The starting design is a nanobody modelled against a largely helical face of a DndE family protein from Methanomethylophilus alvi. All structures and binding outcomes here are computed predictions, not measurements.

Target sequence: MIDTMSSKLKLSKVATQQVDALSKVLGLKRNIICRIALGMSVNLENPPNDEKDTSGQEFNQSTIVGVDEMILTALIANQYKCRIDPDKFFSTYVRLEIVRGLDLMYKIYMRINSPTEFMKEICKLA

Starting nanobody: EVQLVESGGGLVQPGGSLRLSCAASGYPISNAPMGWYRQAPGKGREFVAAIAPYGGTDYADSVKGRFTISRDNSKNTVYLQMNSLRAEDTAVYYCAAVIAGGGLQRYWGQGTQVTVSS

Computed backbone of the complex, before any changes:
């Protein structure tokens, strides 16, 4: 598969810091953290807010989305109640879902005083 | 180097209101989940409210509808607006931040006393 602009996304600086910290605490690779965040966010009813910062870590579509492009496109389109631009699928739509998903993971951490309980809650989403 | 300083506590009658502030230094709160916790005498510290870097909020069931967490990134300050206060809200209120660069380390303020009494 040939990499293109639509095949890459760049997280915000804040989201990159969130991924790095979660990766260290959970012992999971960065792409796995992003996949968990993506899964948490695409199951929500409404689309995520816009985020314009793209000055952080770059990821390739194959490591985040793999073979699930069609189902993720449908889930995201359902949130927006319209078709989404396929040229922006990864670089924009998936990126925004990951950013919101990281926020959700951090909110869970705020309620939970134990790293073990945090890992249990995160594992329920896999 | 990260410091959190709570203020705005005090004595208030039932049904009254207070606004707590938590001024942060050494780290921009725009990058951190921030939260309020409280501890009544003889009890454990319990979650009250949280606000995530991208604006999502969460509340304990016991305060939902009465308390509002907010923040002002330009002042590096997070707030807890407490309305319709009840005697059971009496506690020391602590501000907390989760700092990403420290392996999700929690940083705590010193606490501010809120007393709801006739």
């Amino acid at each position: 598969m040939i990499d293109t602009m639509s095949s890459k996304l760049k997280l915000s600086k804040v989201a990159t810091q969130q991924v790095d910290a979660l990766s260290k605490v959970l012992g999971l690779k960065r792409n796995i953290i992003c996949r968990i965040a993506l899964g948490m966010s695409v199951n929500l009813e409404n689309p995520p807010n816009d985020e314009k910062d793209t000055s952080g870590q770059e990821f390739n579509q194959s490591t985040i989305v793999g073979v699930d492009e069609m189902i993720l496109t449908a889930l995201i389109a359902n949130q927006y109640k319209c078709r989404i631009d396929p040229d922006k699928f990864f670089s924009t739509y998936v990126r925004l879902e990951i950013v919101r998903g990281l926020d959700l993971m951090y909110k869970i951490y705020m309620r939970i005083n134990s790293p073990t309980e945090f890992m249990k809650e995160i594992c329920k989403l896999a | 180097e990260v410091q959190l300083v709570e203020s705005g506590g005090g004595l208030v009658q039932p049904g009254g209101s207070l606004r707590l502030s938590c001024a942060a230094s050494g780290y921009p709160i725009s990058n951190a989940p921030m939260g309020w916790y409280r501890q009544a005498p003889g009890k454990g510290r319990e979650f009250v409210a949280a606000i995530a870097p991208y604006g999502g909020t969460d509340y304990a069931d016991s305060v939902k509808g009465r308390f509002t967490i907010s923040r002002d990134n330009s002042k590096n300050t997070v707030y807890l607006q407490m309305n319709s206060l009840r005697a059971e809200d009496t506690a020391v209120y602590y501000c907390a931040a989760v700092i990403a660069g420290g392996g999700l380390q929690r940083y705590w303020g010193q606490g501010t006393q809120v007393t709801v009494s006739s």

Residues are numbered sequentially along each chain, not by an antibody scheme, and all mutations are in the binder. Binder Pro33, Tyr37, Phe47, Ala50 and Val98 surround target Met110. CDR2 reaches target Val14, Asp103, Lys107 and Arg111, while CDR3 covers target Ala21, Val25, Tyr106 and Tyr109. This design is the first running best.

## Design 1

Tyr54Gly/Leu104Ile alters two loops. Tyr54 hydrogen-bonds to target Ser12 and contacts Val14, Glu51, Val99 and Asp103; Leu104 rests on target Ala21, Val25, Tyr106 and Tyr109. As a result of the pair, predicted affinity decreases sharply. No reliable pose emerges, so the loss cannot be traced to either mutation.

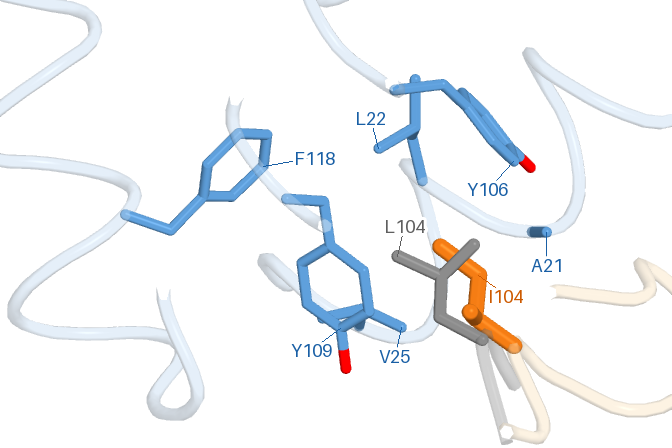
Leu104Ile near target Ala21, Val25 and Tyr109, with the old side chain gray, the new one orange and target residues blue. The close-ups each come from a single predicted structure, whose polar contacts are dashed; the text follows the consensus of the predictions, so the two can differ.

## Design 2

Leu104Ile/Gln105His changes the same leucine, whose backbone also bonds to target Tyr109, and a glutamine with no lasting contact. The pair probably impairs modelled binding. Ile104 adds target Leu22 but lacks the backbone bond, and CDR2 loses contacts with target Val14 and Arg111. These losses may outweigh the extra packing.

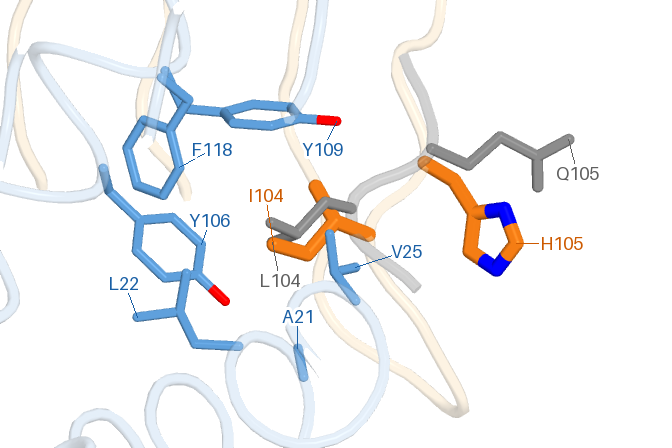
Leu104Ile/Gln105His with target Ala21, Leu22, Val25 and Tyr109.

## Design 3

Ala52Gly/Tyr54Gly removes a methyl group lying against target Asp103 and Lys107, and the ring beside target Val14. Predicted binding gets much worse, with no dependable pose. Two new glycines in an already glycine-rich loop may leave CDR2 too flexible.

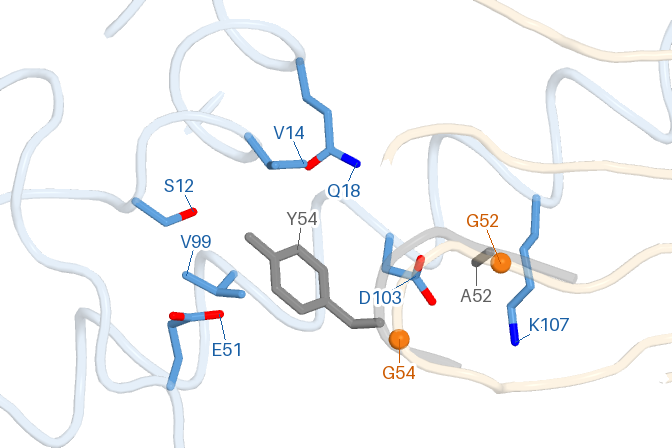
Ala52Gly/Tyr54Gly with target Val14, Asp103 and Lys107.

## Design 4

Asn31Tyr/Arg106Phe replaces an asparagine touching target Val14 and an arginine that hydrogen-bonds to the backbone of target Tyr109, Met110 and Ile112. With these mutations, the nanobody is expected to bind less avidly. Tyr31 keeps its contact, and Phe106 lies against target Tyr109, Met110 and Asn113. A phenyl ring cannot supply the arginine's hydrogen bonds, which is the likely cost.

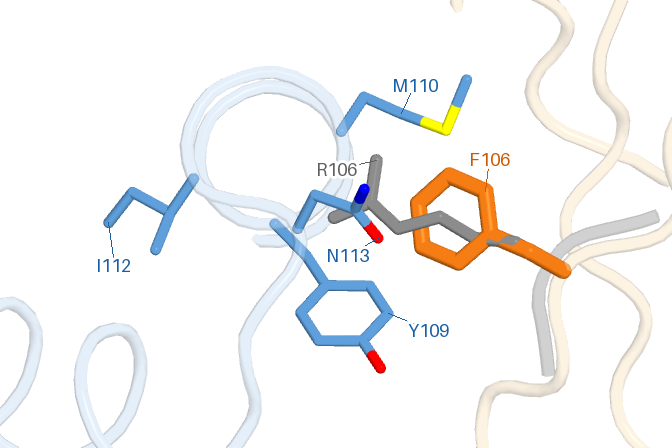
Arg106Phe with target Tyr109, Met110, Ile112 and Asn113.

## Design 5

Ala52His/Tyr59Asp changes the alanine beside target Asp103 and Lys107, and a tyrosine whose backbone bonds to target Arg111. Predicted affinity roughly holds, and the running best is unchanged. His52 gains a hydrogen bond to target Asp103, perhaps offset by Asp59 disengaging and binder Tyr54 losing its backbone bond and its contact with target Val14.

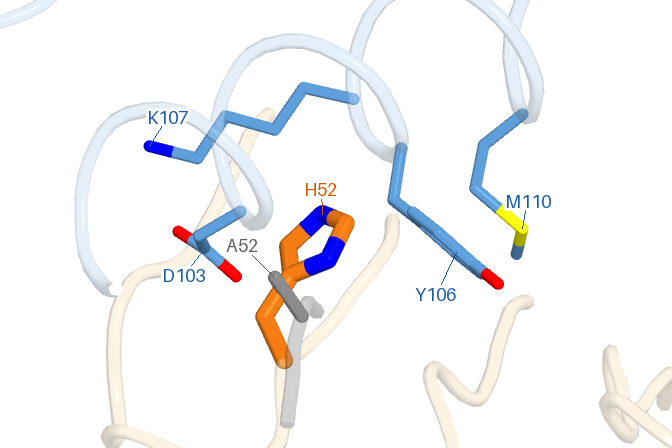
Ala52His with target Asp103 and Lys107.

## Design 6

Tyr54His/Asp58Glu shrinks the ring bonded to target Ser12 and lengthens the acid that forms a salt bridge with target Arg111. The prediction is that this severely impairs binding. No trustworthy pose results. Glutamate keeps the charge, so its longer reach, the altered ring or both could be responsible.

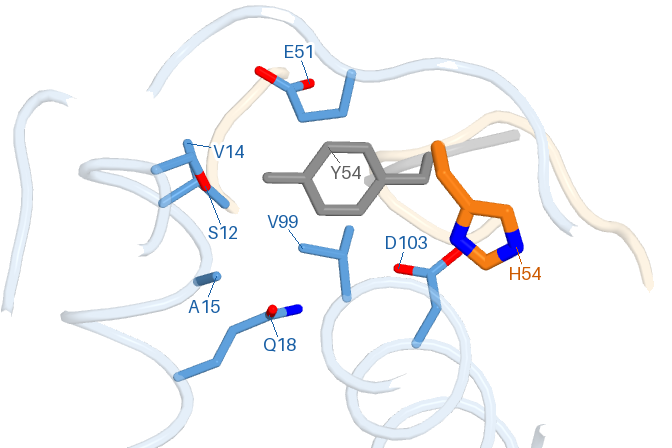
Tyr54His laid onto the earlier pose, with target Ser12, Val14 and Asp103.

## Design 7

Pro33Thr/Leu104Ile replaces the proline on target Tyr106 and Met110, and the leucine on the hydrophobic patch around target Val25. Computed binding gets much better, and both mutations enter the running best.

Thr33 keeps the proline's partners, and Ile104 adds target Leu22 while giving up its backbone bond. Binder Tyr37 gains a bond to the backbone of target Arg111, and binder Ala96 and Val98 reach target Met110 and Tyr106, respectively. Threonine may let this face settle closer. Leu104Ile also appears in two poorer designs, which points to Thr33 or the combination, although neither mutation is tested alone.

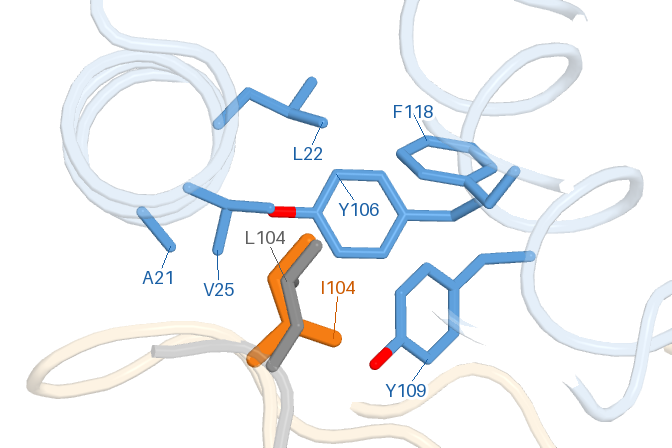
Leu104Ile with target Leu22, Val25, Tyr106 and Tyr109.

## Design 8

Thr33Ala/Gly102Ile trims the threonine on target Tyr106 and Met110 and enlarges a glycine that grazes target Lys24. With this pair, the nanobody is predicted to bind far less avidly, and its placement is uncertain. Lost packing in CDR1 or strain in CDR3 could account for this.

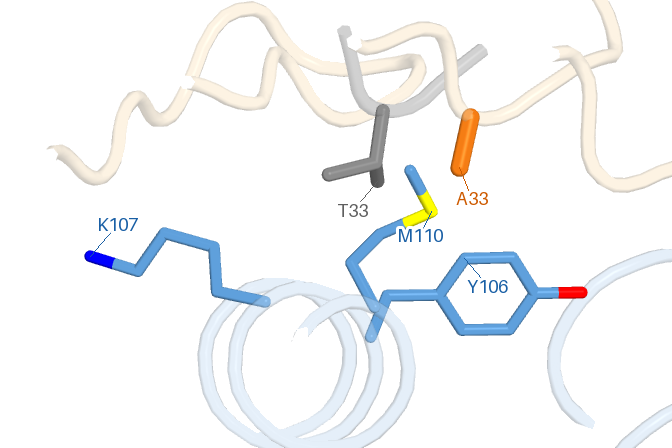
Thr33Ala with target Tyr106, Lys107 and Met110.

## Design 9

Thr33Phe/Tyr59Trp enlarges the same threonine and the tyrosine whose backbone bonds to target Arg111. As a result, computed affinity decreases. Trp59 keeps that bond and Phe33 adds target Gln18 and Asp103, but binder Tyr37, Ala52 and Tyr54 each lose an interaction. The bulky phenyl ring may push these neighbours out of position.

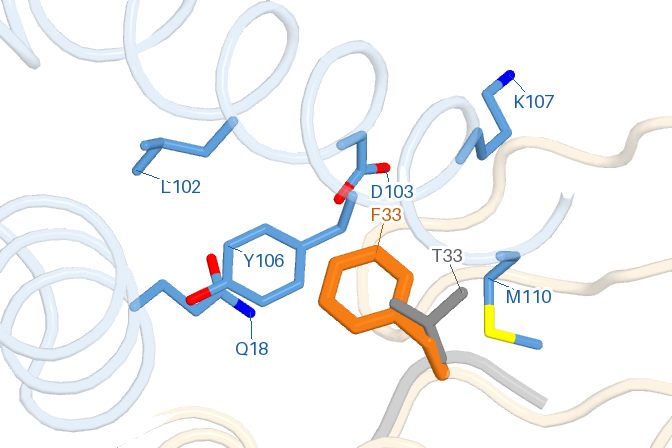
Thr33Phe with target Gln18, Asp103, Tyr106 and Met110.

## Design 10

Asp58Gly/Ala96Ile removes the acid paired with target Arg111 and enlarges an alanine touching target Met110. This probably impairs binding, by a wide predicted margin. No credible pose is available, but a missing salt bridge and crowding of the methionine are both plausible causes.

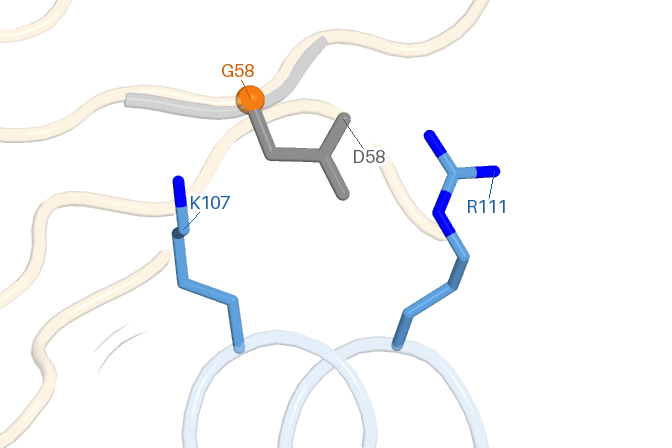
Asp58Gly laid onto the earlier pose, with target Lys107 and Arg111.

## Design 11

Ala97Trp/Arg106Ala changes an alanine in marginal contact with target Met110 and the arginine that now bonds to target Asn113 as well as the nearby backbone. Predicted binding gets far worse, leaving the pose unresolved. Alanine cannot replace those bonds, and tryptophan may also distort the base of CDR3.

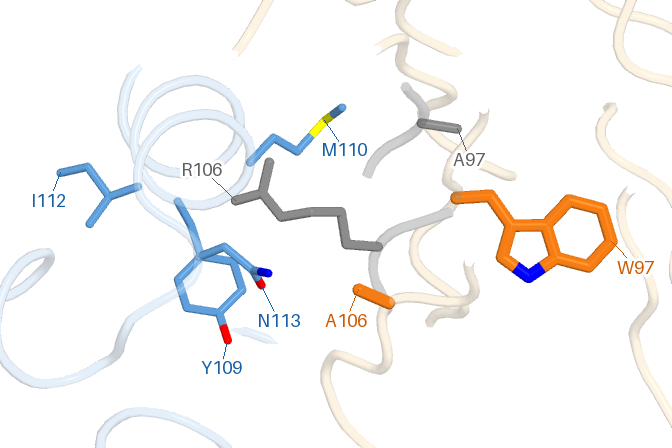
Ala97Trp/Arg106Ala with target Tyr109, Met110 and Asn113.

## Design 12

Gly55Arg/Gly102His adds side chains to glycines that only brush target Asp103 and Lys24, respectively. With both, the nanobody is expected to bind much less avidly. Neither new residue makes a firm contact, while binder Tyr37, Ala96 and Ala100 each lose one. The loops may need conformations that glycine adopts more easily.

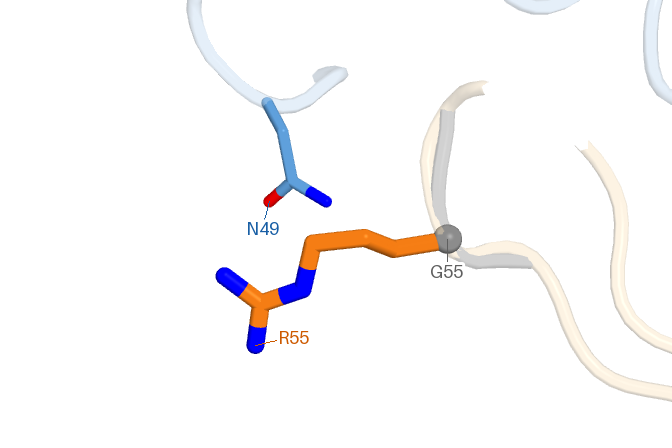
Gly55Arg with target Asn49.

## Design 13

Pro53Val/Tyr54Gly replaces the proline on target Val14 and the tyrosine spanning target Ser12, Val14, Glu51, Val99 and Asp103. As a result of the pair, predicted affinity increases, and this design becomes the running best.

Val53 still touches target Val14, and Gly54 retains only the backbone bond to target Asp103, so the contacts do not explain the gain. Unlike in designs 1 and 3, the glycine here accompanies Val53 and Thr33. These may permit a loop shape in which the ring is dispensable.

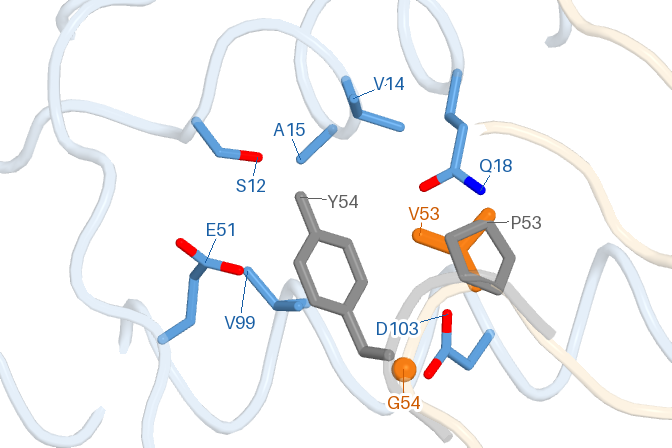
Pro53Val/Tyr54Gly with target Ser12, Val14 and Asp103.

## Design 14

Tyr27Gln/Arg106Lys changes a tyrosine that skims target Gln17 and the arginine bonded to target Tyr109, Met110, Ile112 and Asn113. The pair probably impairs modelled binding. Lys106 keeps all four partners, but Gln27 has no stable contact, and binder Ala100 and Ile104 lose some packing. Either mutation could have shifted CDR3.

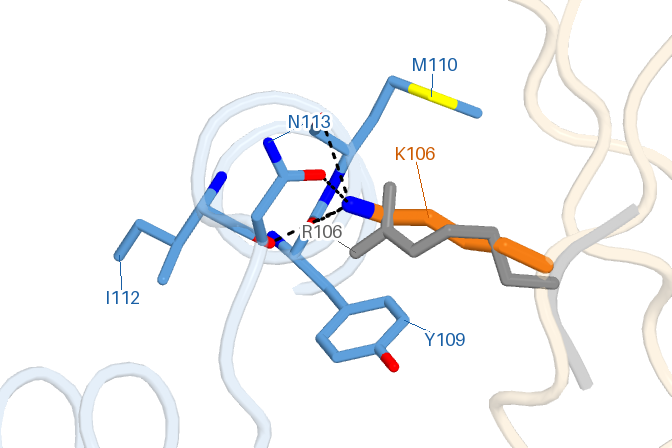
Arg106Lys with target Tyr109, Met110, Ile112 and Asn113.

## Design 15

Asn31Arg/Ala100Ser alters the asparagine on target Val14 and an alanine against target Gln17, Gln18 and Tyr106. Predicted binding stays about where it was, and neither mutation is kept. Arg31 maintains its contact. Ser100 stays on target Gln17 and trades its other packing for a hydrogen bond to target Tyr106, apparently an even exchange.

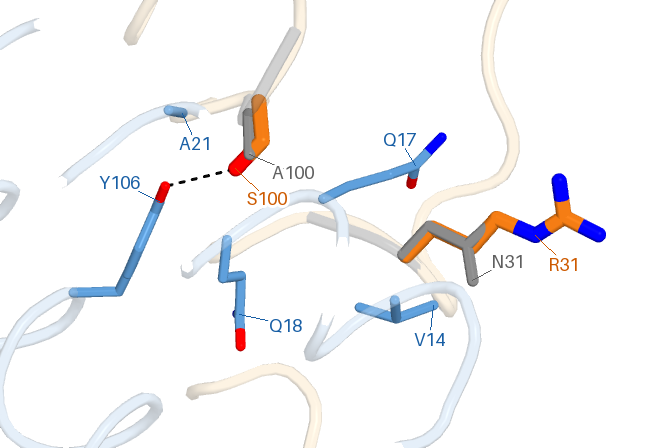
Asn31Arg/Ala100Ser with target Val14, Gln17 and Tyr106.

## Design 16

Gly56Ser/Ile104Pro changes a glycine just reaching target Lys107 and the isoleucine covering target Ala21, Leu22, Val25, Tyr106 and Tyr109. With these mutations, the modelled nanobody may well bind less avidly. Ser56 and binder Asp58 gain polar contacts with target Lys107, but Pro104 keeps only target Val25 and Tyr109, and several contacts elsewhere disappear. The lost hydrophobic coverage may outweigh the gains.

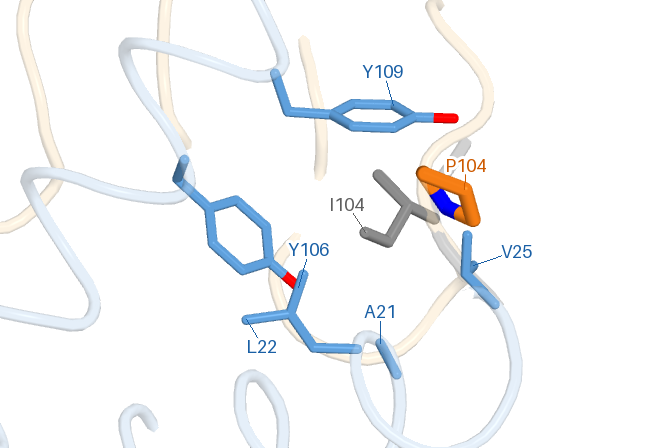
Ile104Pro with target Ala21, Leu22, Val25, Tyr106 and Tyr109.

## Design 17

Asn31Leu/Ala100Ser revisits the asparagine on target Val14 and the alanine beside target Gln17, Gln18 and Tyr106. Computed affinity essentially holds, and the running best stands. Leu31 touches the same valine, and Ser100 again bonds to target Tyr106. The similar outcomes with leucine and arginine suggest that binder position 31 is tolerant.

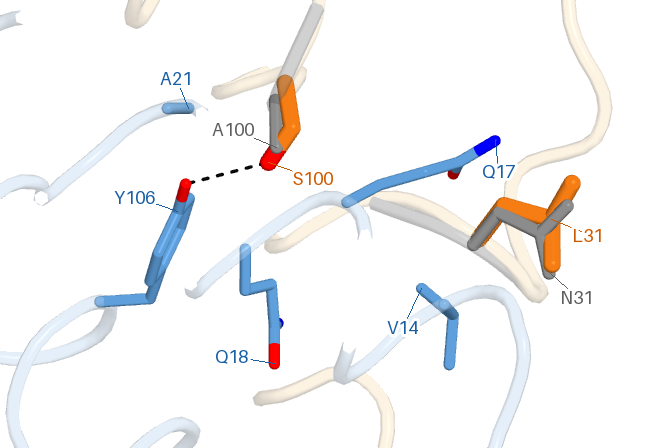
Asn31Leu/Ala100Ser with target Val14, Gln17 and Tyr106.

## Design 18

Tyr27Ser/Asp58Asn shortens the tyrosine near target Gln17 and neutralizes the acid paired with target Arg111. This is predicted to impair binding greatly, and no convincing pose remains. Asparagine has aspartate's shape but cannot form a salt bridge, a likely cause, although binder Tyr27 may also support loop structure.

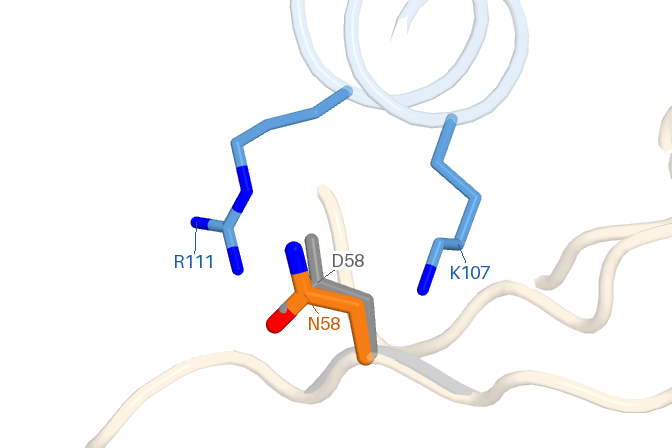
Asp58Asn laid onto the earlier pose, with target Lys107 and Arg111.

## The final design and what the target favors

The best design overall is design 13, which carries Pro33Thr/Pro53Val/Tyr54Gly/Leu104Ile. Its interface is modelled with confidence, and its predicted binding is far better than the starting design's.

Final sequence: EVQLVESGGGLVQPGGSLRLSCAASGYPISNATMGWYRQAPGKGREFVAAIAVGGGTDYADSVKGRFTISRDNSKNTVYLQMNSLRAEDTAVYYCAAVIAGGGIQRYWGQGTQVTVSS

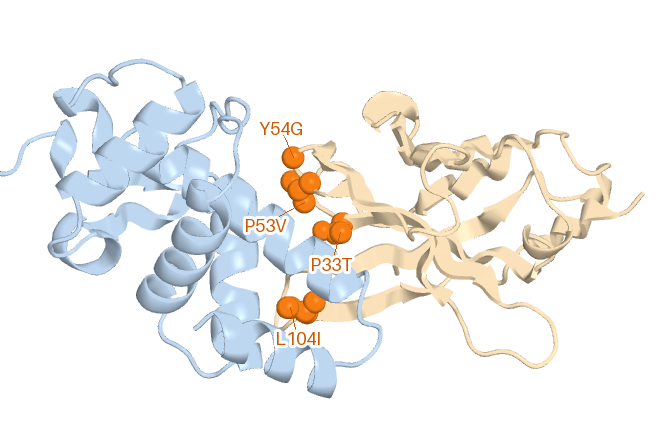
The final complex, with the target pale blue, the binder pale orange and the mutated side chains as orange spheres.

The predictions favor a close fit around target Met110, formed by aromatic binder residues Tyr37 and Phe47 and compact Thr33, Ala50, Ala96 and Val98. Beside it, the patch of target Ala21, Leu22, Val25, Tyr106 and Tyr109 suits a branched aliphatic residue at binder position 104, with isoleucine favored alongside Thr33. Two polar anchors appear to complete the interface: binder Asp58 pairs with target Arg111, and binder Arg106 donates hydrogen bonds to the target backbone. Every design altering either fares worse, even with a conservative replacement, though each carries a second mutation.

At the edges, binder position 31 accepts varied side chains, position 100 accepts alanine or serine, and Gly54 is favored only in the design that also has Val53 and Thr33. The predictions disfavor designs with alanine or phenylalanine at binder position 33, proline at 104, bulk at 96 or 97, or large residues in place of Gly55 and Gly102. Because all mutations come in pairs, these single-position preferences remain inferences.